A nanobody against a Bacteroidota anti-sigma factor antagonist

The starting design is a 113-residue nanobody modelled against an anti-sigma factor antagonist from Bacteroidota. All structures and outcomes here reflect how a prediction model sees the interface, and none was measured in a lab.

Target sequence: MDVEKENFSDVMVLTLVAKDANLSRSDIFKEYVFEEIESGESNIVISFENVEYLDSSFLGALVAILKKLTPIGGKLVLVELNNDIQNLFELTRLDKIFIIRNSVDSAYIEFKK

Starting nanobody: DVQLQASGGGSVQAGGSLRLSCVASQNIFAGGEFGWYRQVPGSQRERVALIIADEIFYAGSVEGRFTISRDNAKNSIYLQMNNLKPEDSAVYYCRADRGPTYWGQGTQVTVSS

Numbering runs sequentially along each chain, with no antibody scheme. The binder's CDR2 lies across the target's F8 and S9 and the helix bearing D105, Y108, I109 and K112. From the framework, binder Y37 hydrogen-bonds to target D105, and binder R47 forms salt bridges with target E6 and D105. CDR1 and CDR3 also approach that helix. Each design modifies the best one so far, called the parent sequence.

Binder A53, in CDR2, rests against target I109. Does A to E at position 53 weaken or strengthen the predicted association? It strengthens it, and the mutation is kept. The glutamate stays against I109 and reaches target R101 in a salt bridge. That pairing probably explains the gain, even though binder E55 loses its bridge to target K112.

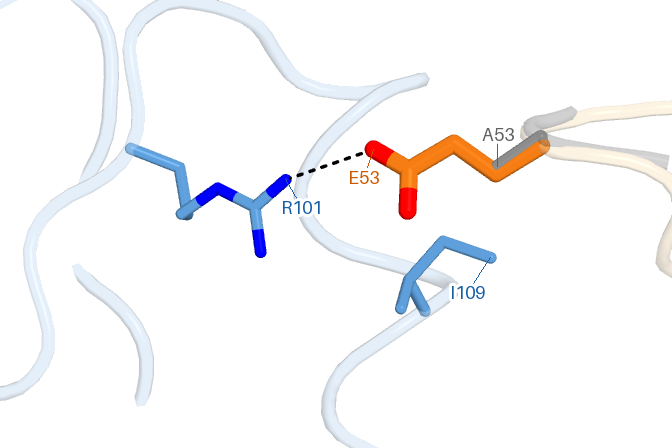
A to E at position 53, with the old side chain gray, the new one orange and target R101 and I109 blue. Here and below, any dashes link polar atoms that lie close in one sampled model; some don't hold up in repeat predictions, and the text doesn't count them.

Binder E33, in CDR1, presses against target D105, another acid. Should E to D at position 33 be a priority when choosing binders to make? Yes, predicted binding rises, and D33 joins the parent sequence. The shorter side chain has no steady target contact, which likely eases repulsion. Elsewhere, binder R47 settles against target V104 and Y108 and binder L50 against Y108, while binder I52 leaves target Y108 and I109.

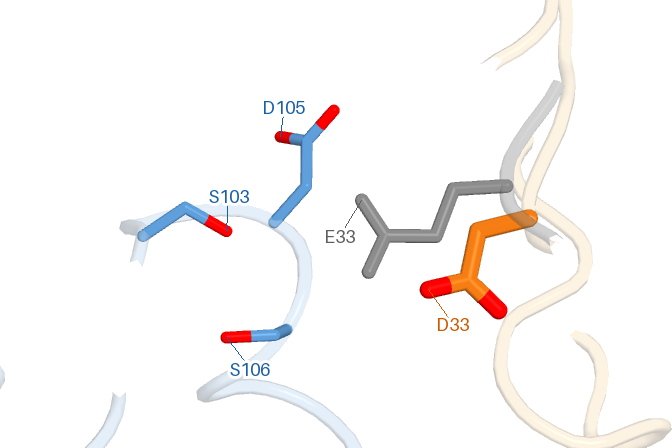
E to D at position 33, with target S103, D105 and S106.

Binder E55, in CDR2, lies against target I109. Is E to D at position 55 expected to improve, impair or maintain binding? It likely impairs it, so E55 stays. The aspartate keeps I109 and adds a salt bridge to target K112, while binder L50 loses target Y108. That loss may offset the new bridge, but the contacts do not clearly explain the result.

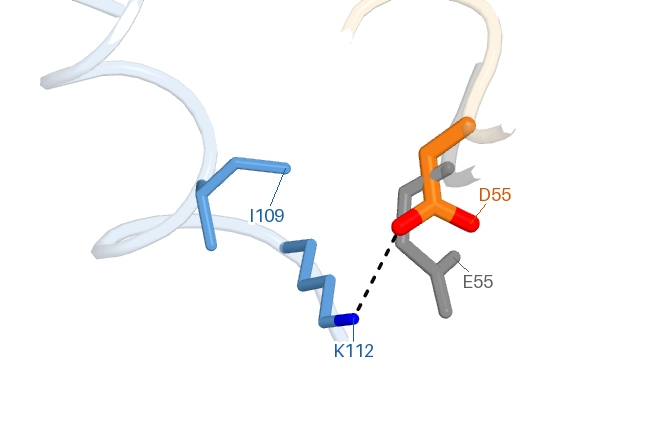
E to D at position 55, with target I109 and K112.

Binder F57, in CDR2, nestles among target F8, S9, Y108, I109 and K112. Would F to P at position 57 be a step backward? Yes, predicted binding worsens greatly, and the mutation is dropped. The binder can no longer be placed reliably. Proline removes a ring spanning the target's strand and helix and also constrains the backbone, and either effect could be responsible.

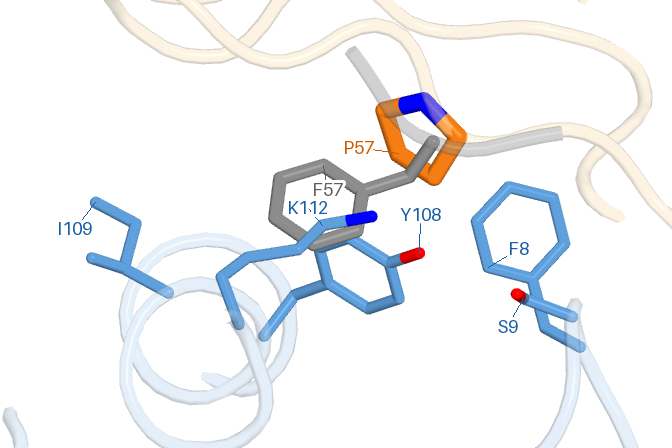
F to P at position 57, with target F8, S9, Y108, I109 and K112.

In the binder's CDR2, I52 touches target D105 and I56 makes a backbone hydrogen bond to target K112, while its CDR3 residue D97 has no steady partner. Do I to V at position 52, I to T at position 56 and D to E at position 97 together weaken or strengthen the modelled association? They strengthen it, and all are carried forward. Binder V52 meets target S106, T56 only grazes target K112, and E97 hydrogen-bonds to target S103. Binder L50 gains target D105, while binder Y58 loses its backbone bond to target S9. Glutamate's longer reach may help, but no mutation can be credited alone.

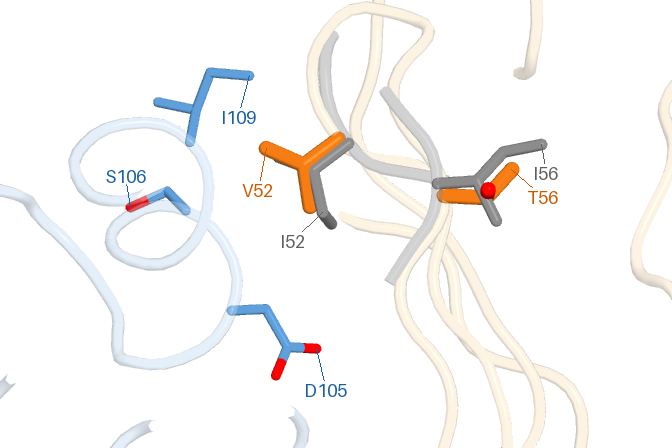
I to V at position 52 and I to T at position 56, with target D105, S106 and I109.

Binder E53 pairs with target R101 and leans on target I109. Does E to P at position 53 deserve priority? No, predicted binding falls steeply, and E53 remains. No dependable binding arrangement emerges. Proline cannot form the salt bridge, and its rigid backbone may distort the CDR2 turn.

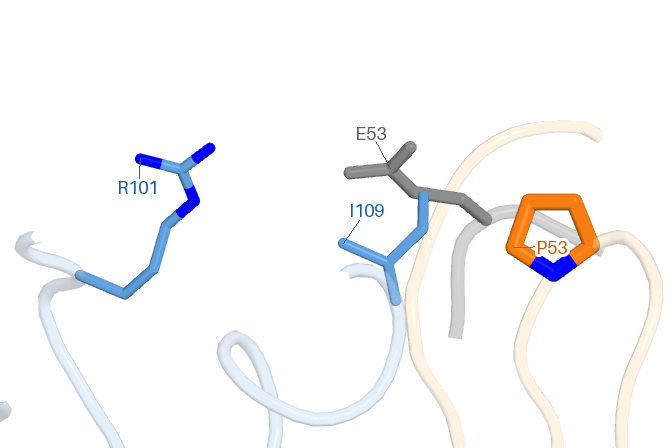
E to P at position 53, with target R101 and I109.

Binder L50, in CDR2, contacts target F8, D105 and Y108, binder F57 spans strand and helix, and binder E97 bonds to target S103. Would L to V at position 50, F to I at position 57 and E to A at position 97 improve, impair or maintain binding? They are predicted to impair it severely and are discarded. The binder's placement becomes uncertain. Smaller side chains plausibly leave gaps and forfeit the hydrogen bond, though their separate costs are unknown.

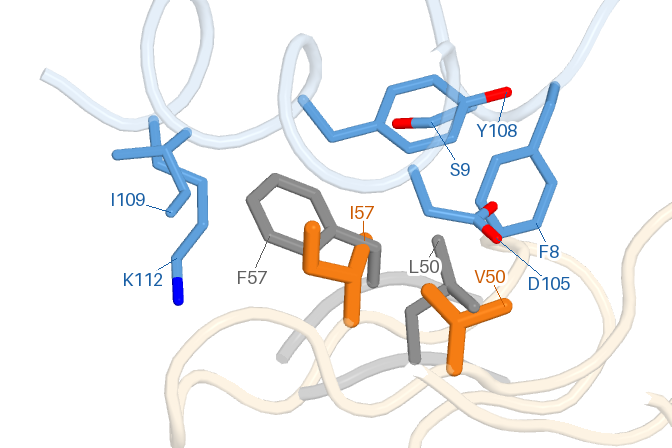
L to V at position 50 and F to I at position 57, with target residues including F8, D105 and Y108.

Binder R95, in CDR3, forms a salt bridge with target D105. Would R to F at position 95 set this binder back? Yes, computed binding is far worse, and the parent sequence stands. The ring still touches D105 but cannot balance its charge, suggesting that this aspartate needs a positive partner.

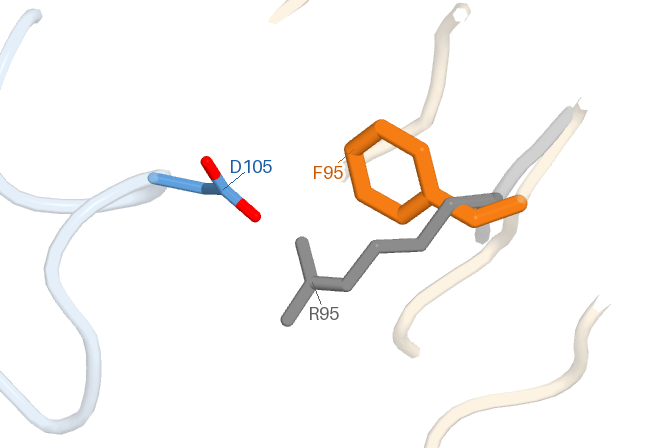
R to F at position 95, with target D105.

Binder L50 sits against target F8, D105 and Y108. Does L to H at position 50 weaken or strengthen the predicted association? It weakens it sharply, so leucine stays. The model finds no convincing fit. A flat, polar histidine probably suits the space beside the target's aromatic rings less well than a flexible, hydrophobic leucine.

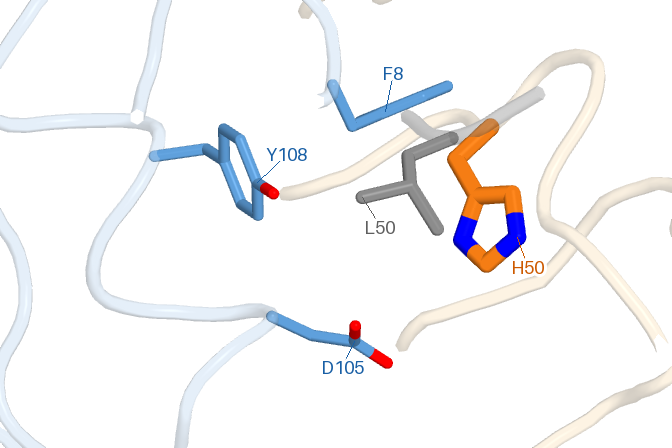
L to H at position 50, with target F8, D105 and Y108.

Binder Y58, in CDR2, only brushes target F8 and S9. Is Y to F at position 58 worth prioritizing? Not particularly, as predicted binding is about the same, and Y58 is retained. Phenylalanine makes the same light contacts, so the hydroxyl appears to contribute little.

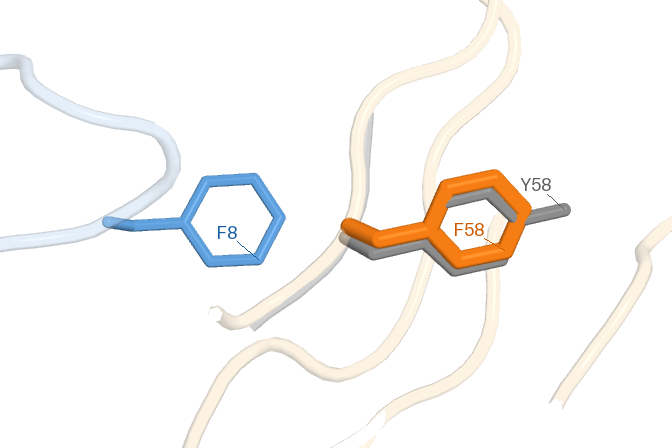
Y to F at position 58, with target F8.

Binder T56 makes glancing contact with target K112. Is T to A at position 56 expected to improve, impair or maintain binding? It likely maintains it, and the parent sequence is unchanged. Alanine has no lasting target contact, but threonine apparently offers little to lose.

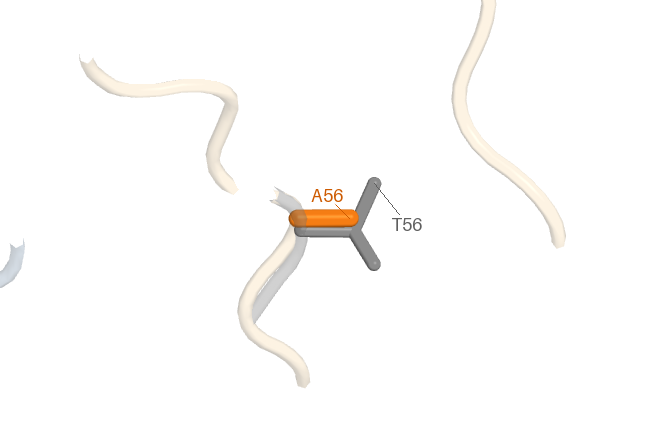
T to A at position 56, with no target residue near enough to draw.

Binder D33 skims target S106, binder E55 rests on target I109, and binder R95 pairs with target D105. Would D to N at position 33, E to D at position 55 and R to K at position 95 be a step backward? No, they are a large predicted step forward, and this design becomes the parent sequence. N33 lightly touches target D105 and S106, D55 lies against target K112, and K95 keeps the salt bridge. Binder V52 trades target S106 for Y108, F57 gains target F111, and Y58 regains its backbone bond to target S9, although E53 loses its bridge to target R101.

Removing a negative charge near D105 while keeping a positive one may help, but the effects cannot be separated. D55 alone was unfavorable earlier, so either its surroundings matter or the other mutations outweigh it.

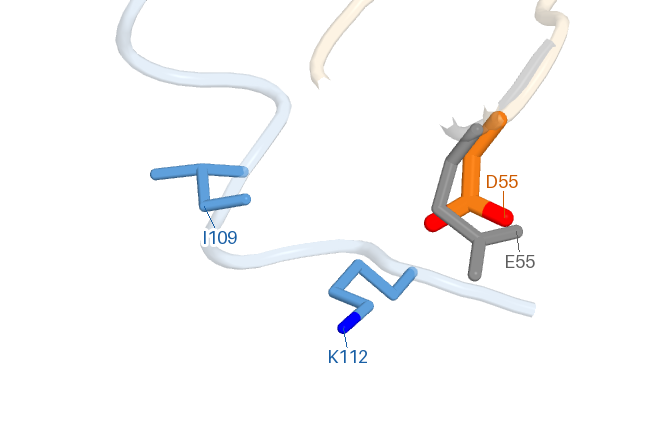
E to D at position 55, with target I109 and K112.

Binder N33 sits lightly by target D105 and S106, and binder K95 pairs with D105. Binder E97 bonds to target S103 while lying near D105's like charge. Do N to D at position 33, K to R at position 95 and E to D at position 97 weaken or strengthen the modelled association? They weaken it greatly and are not kept. D33 contacts S106 and R95 preserves the bridge, but D97 scarcely reaches S103. Binder V52 loses target Y108, and F57 loses target F111 and K112. Added negative charge, the missing hydrogen bond and looser packing may all contribute.

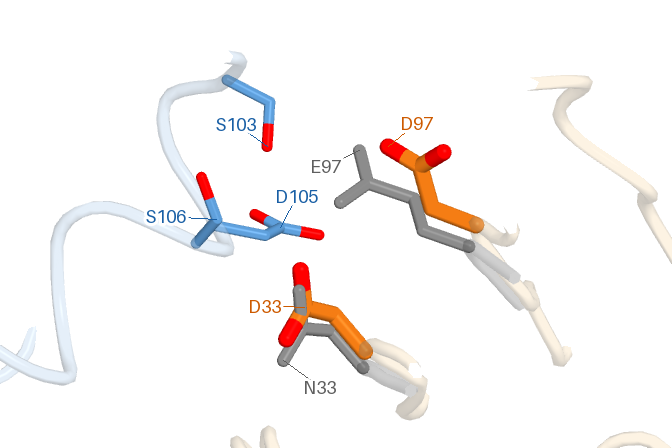
N to D at position 33 and E to D at position 97, with target S103, D105 and S106.

Binder N33 grazes target D105 and S106, binder L50 meets target F8, D105 and Y108, and binder A59, in CDR2, also touches F8. Should a design with N to G at position 33, L to F at position 50 and A to F at position 59 be prioritized? No, predicted binding drops heavily, and it is set aside. No trustworthy complex emerges. The added rings may crowd target F8, though glycine could also loosen CDR1.

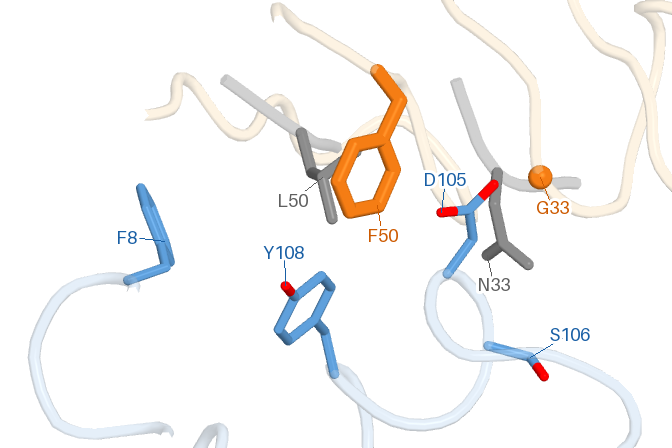
N to G at position 33 and L to F at position 50, with target F8, D105, S106 and Y108.

Binder E97 hydrogen-bonds to target S103, close to the negative target D105. Would E to Y at position 97 improve, impair or maintain binding? The prediction is that it impairs it, so E97 stays. Tyrosine only brushes target N102 and S103. Losing the hydrogen bond seems to cost more than removing the repulsion saves.

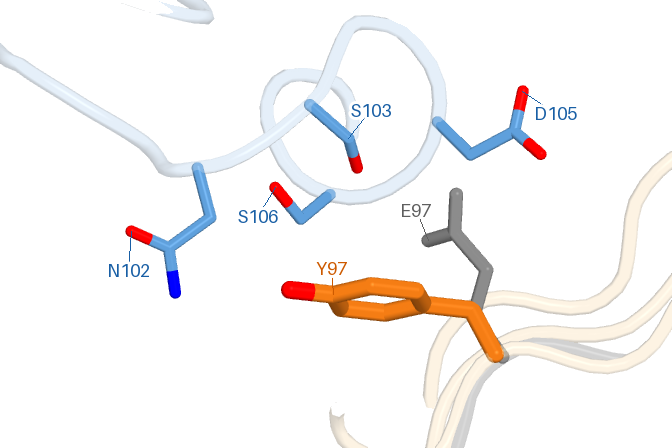
E to Y at position 97, with target N102, S103, D105 and S106.

Binder F57 contacts target F8, S9, Y108, F111 and K112, binder A59 touches F8, and binder E97 bonds to target S103. Would F to L at position 57, A to G at position 59 and E to I at position 97 be a step backward? Yes, a large one for predicted binding, and none is adopted. The model cannot settle on a placement. Thinner packing around F8 and loss of the polar contact are both plausible causes.

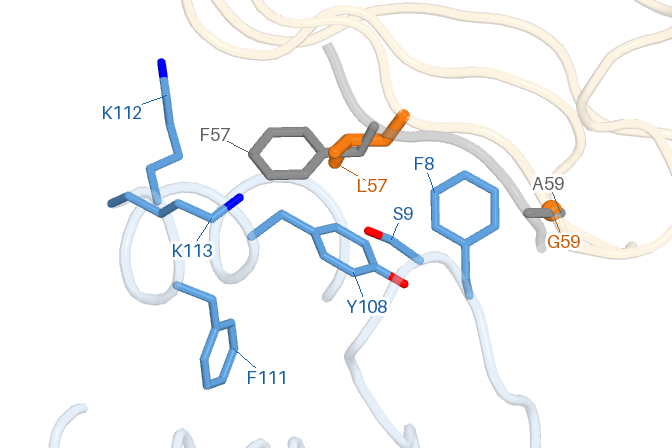
F to L at position 57 and A to G at position 59, with target residues including F8, Y108, F111 and K112.

With binder E97 still bonded to target S103, does E to L at position 97 weaken or strengthen the predicted association? It weakens it greatly, and glutamate is retained. Leucine hardly touches S103, and its side chain cannot hydrogen-bond. Like the tyrosine result, this suggests that the site favors a well-placed polar group.

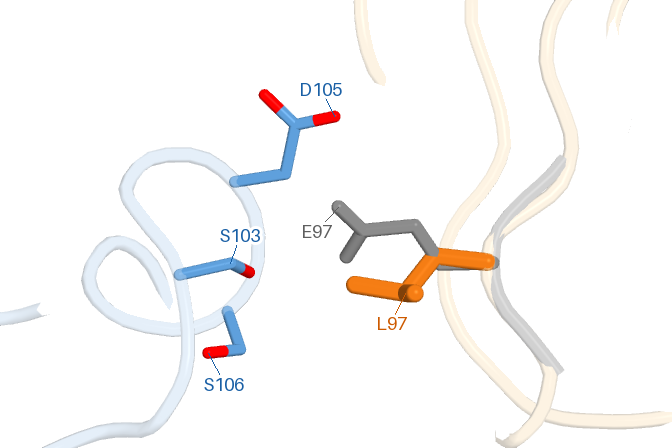
E to L at position 97, with target S103, D105 and S106.

The best design overall carries N33, V52, E53, D55, T56, K95 and E97. Its interface is confidently modelled, and it is predicted to bind far better than the start.

Final nanobody: DVQLQASGGGSVQAGGSLRLSCVASQNIFAGGNFGWYRQVPGSQRERVALIVEDDTFYAGSVEGRFTISRDNAKNSIYLQMNNLKPEDSAVYYCKAERGPTYWGQGTQVTVSS

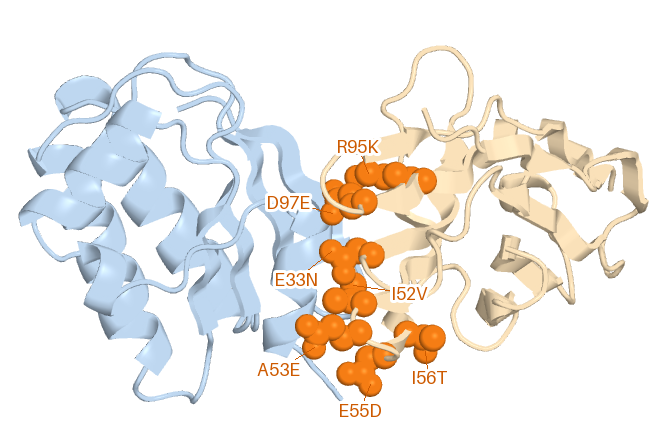
The final complex, with the target pale blue, the binder pale orange and side chains that differ from the start as orange spheres.

The predictions favor a binder that covers target F8 and Y108 with closely fitting hydrophobic side chains: leucine at position 50 and phenylalanine at 57, flanked in the best design by V52 and a small A59. Around target D105, they favor a positive residue at binder position 95, best seen as lysine alongside a neutral N33, and a glutamate at 97 that reaches target S103. Binder Y37 and R47 also hold D105, and binder Q44 bonds to target E4, though these framework positions are untested. Binder positions 56 and 58 tolerate the modest changes tried.

The predictions argue against proline at binder positions 53 and 57, histidine at 50, a long acid at 33, an uncharged ring at 95 and bulky uncharged residues at 97. Combinations that shrink or enlarge the side chains around target F8 also fare poorly.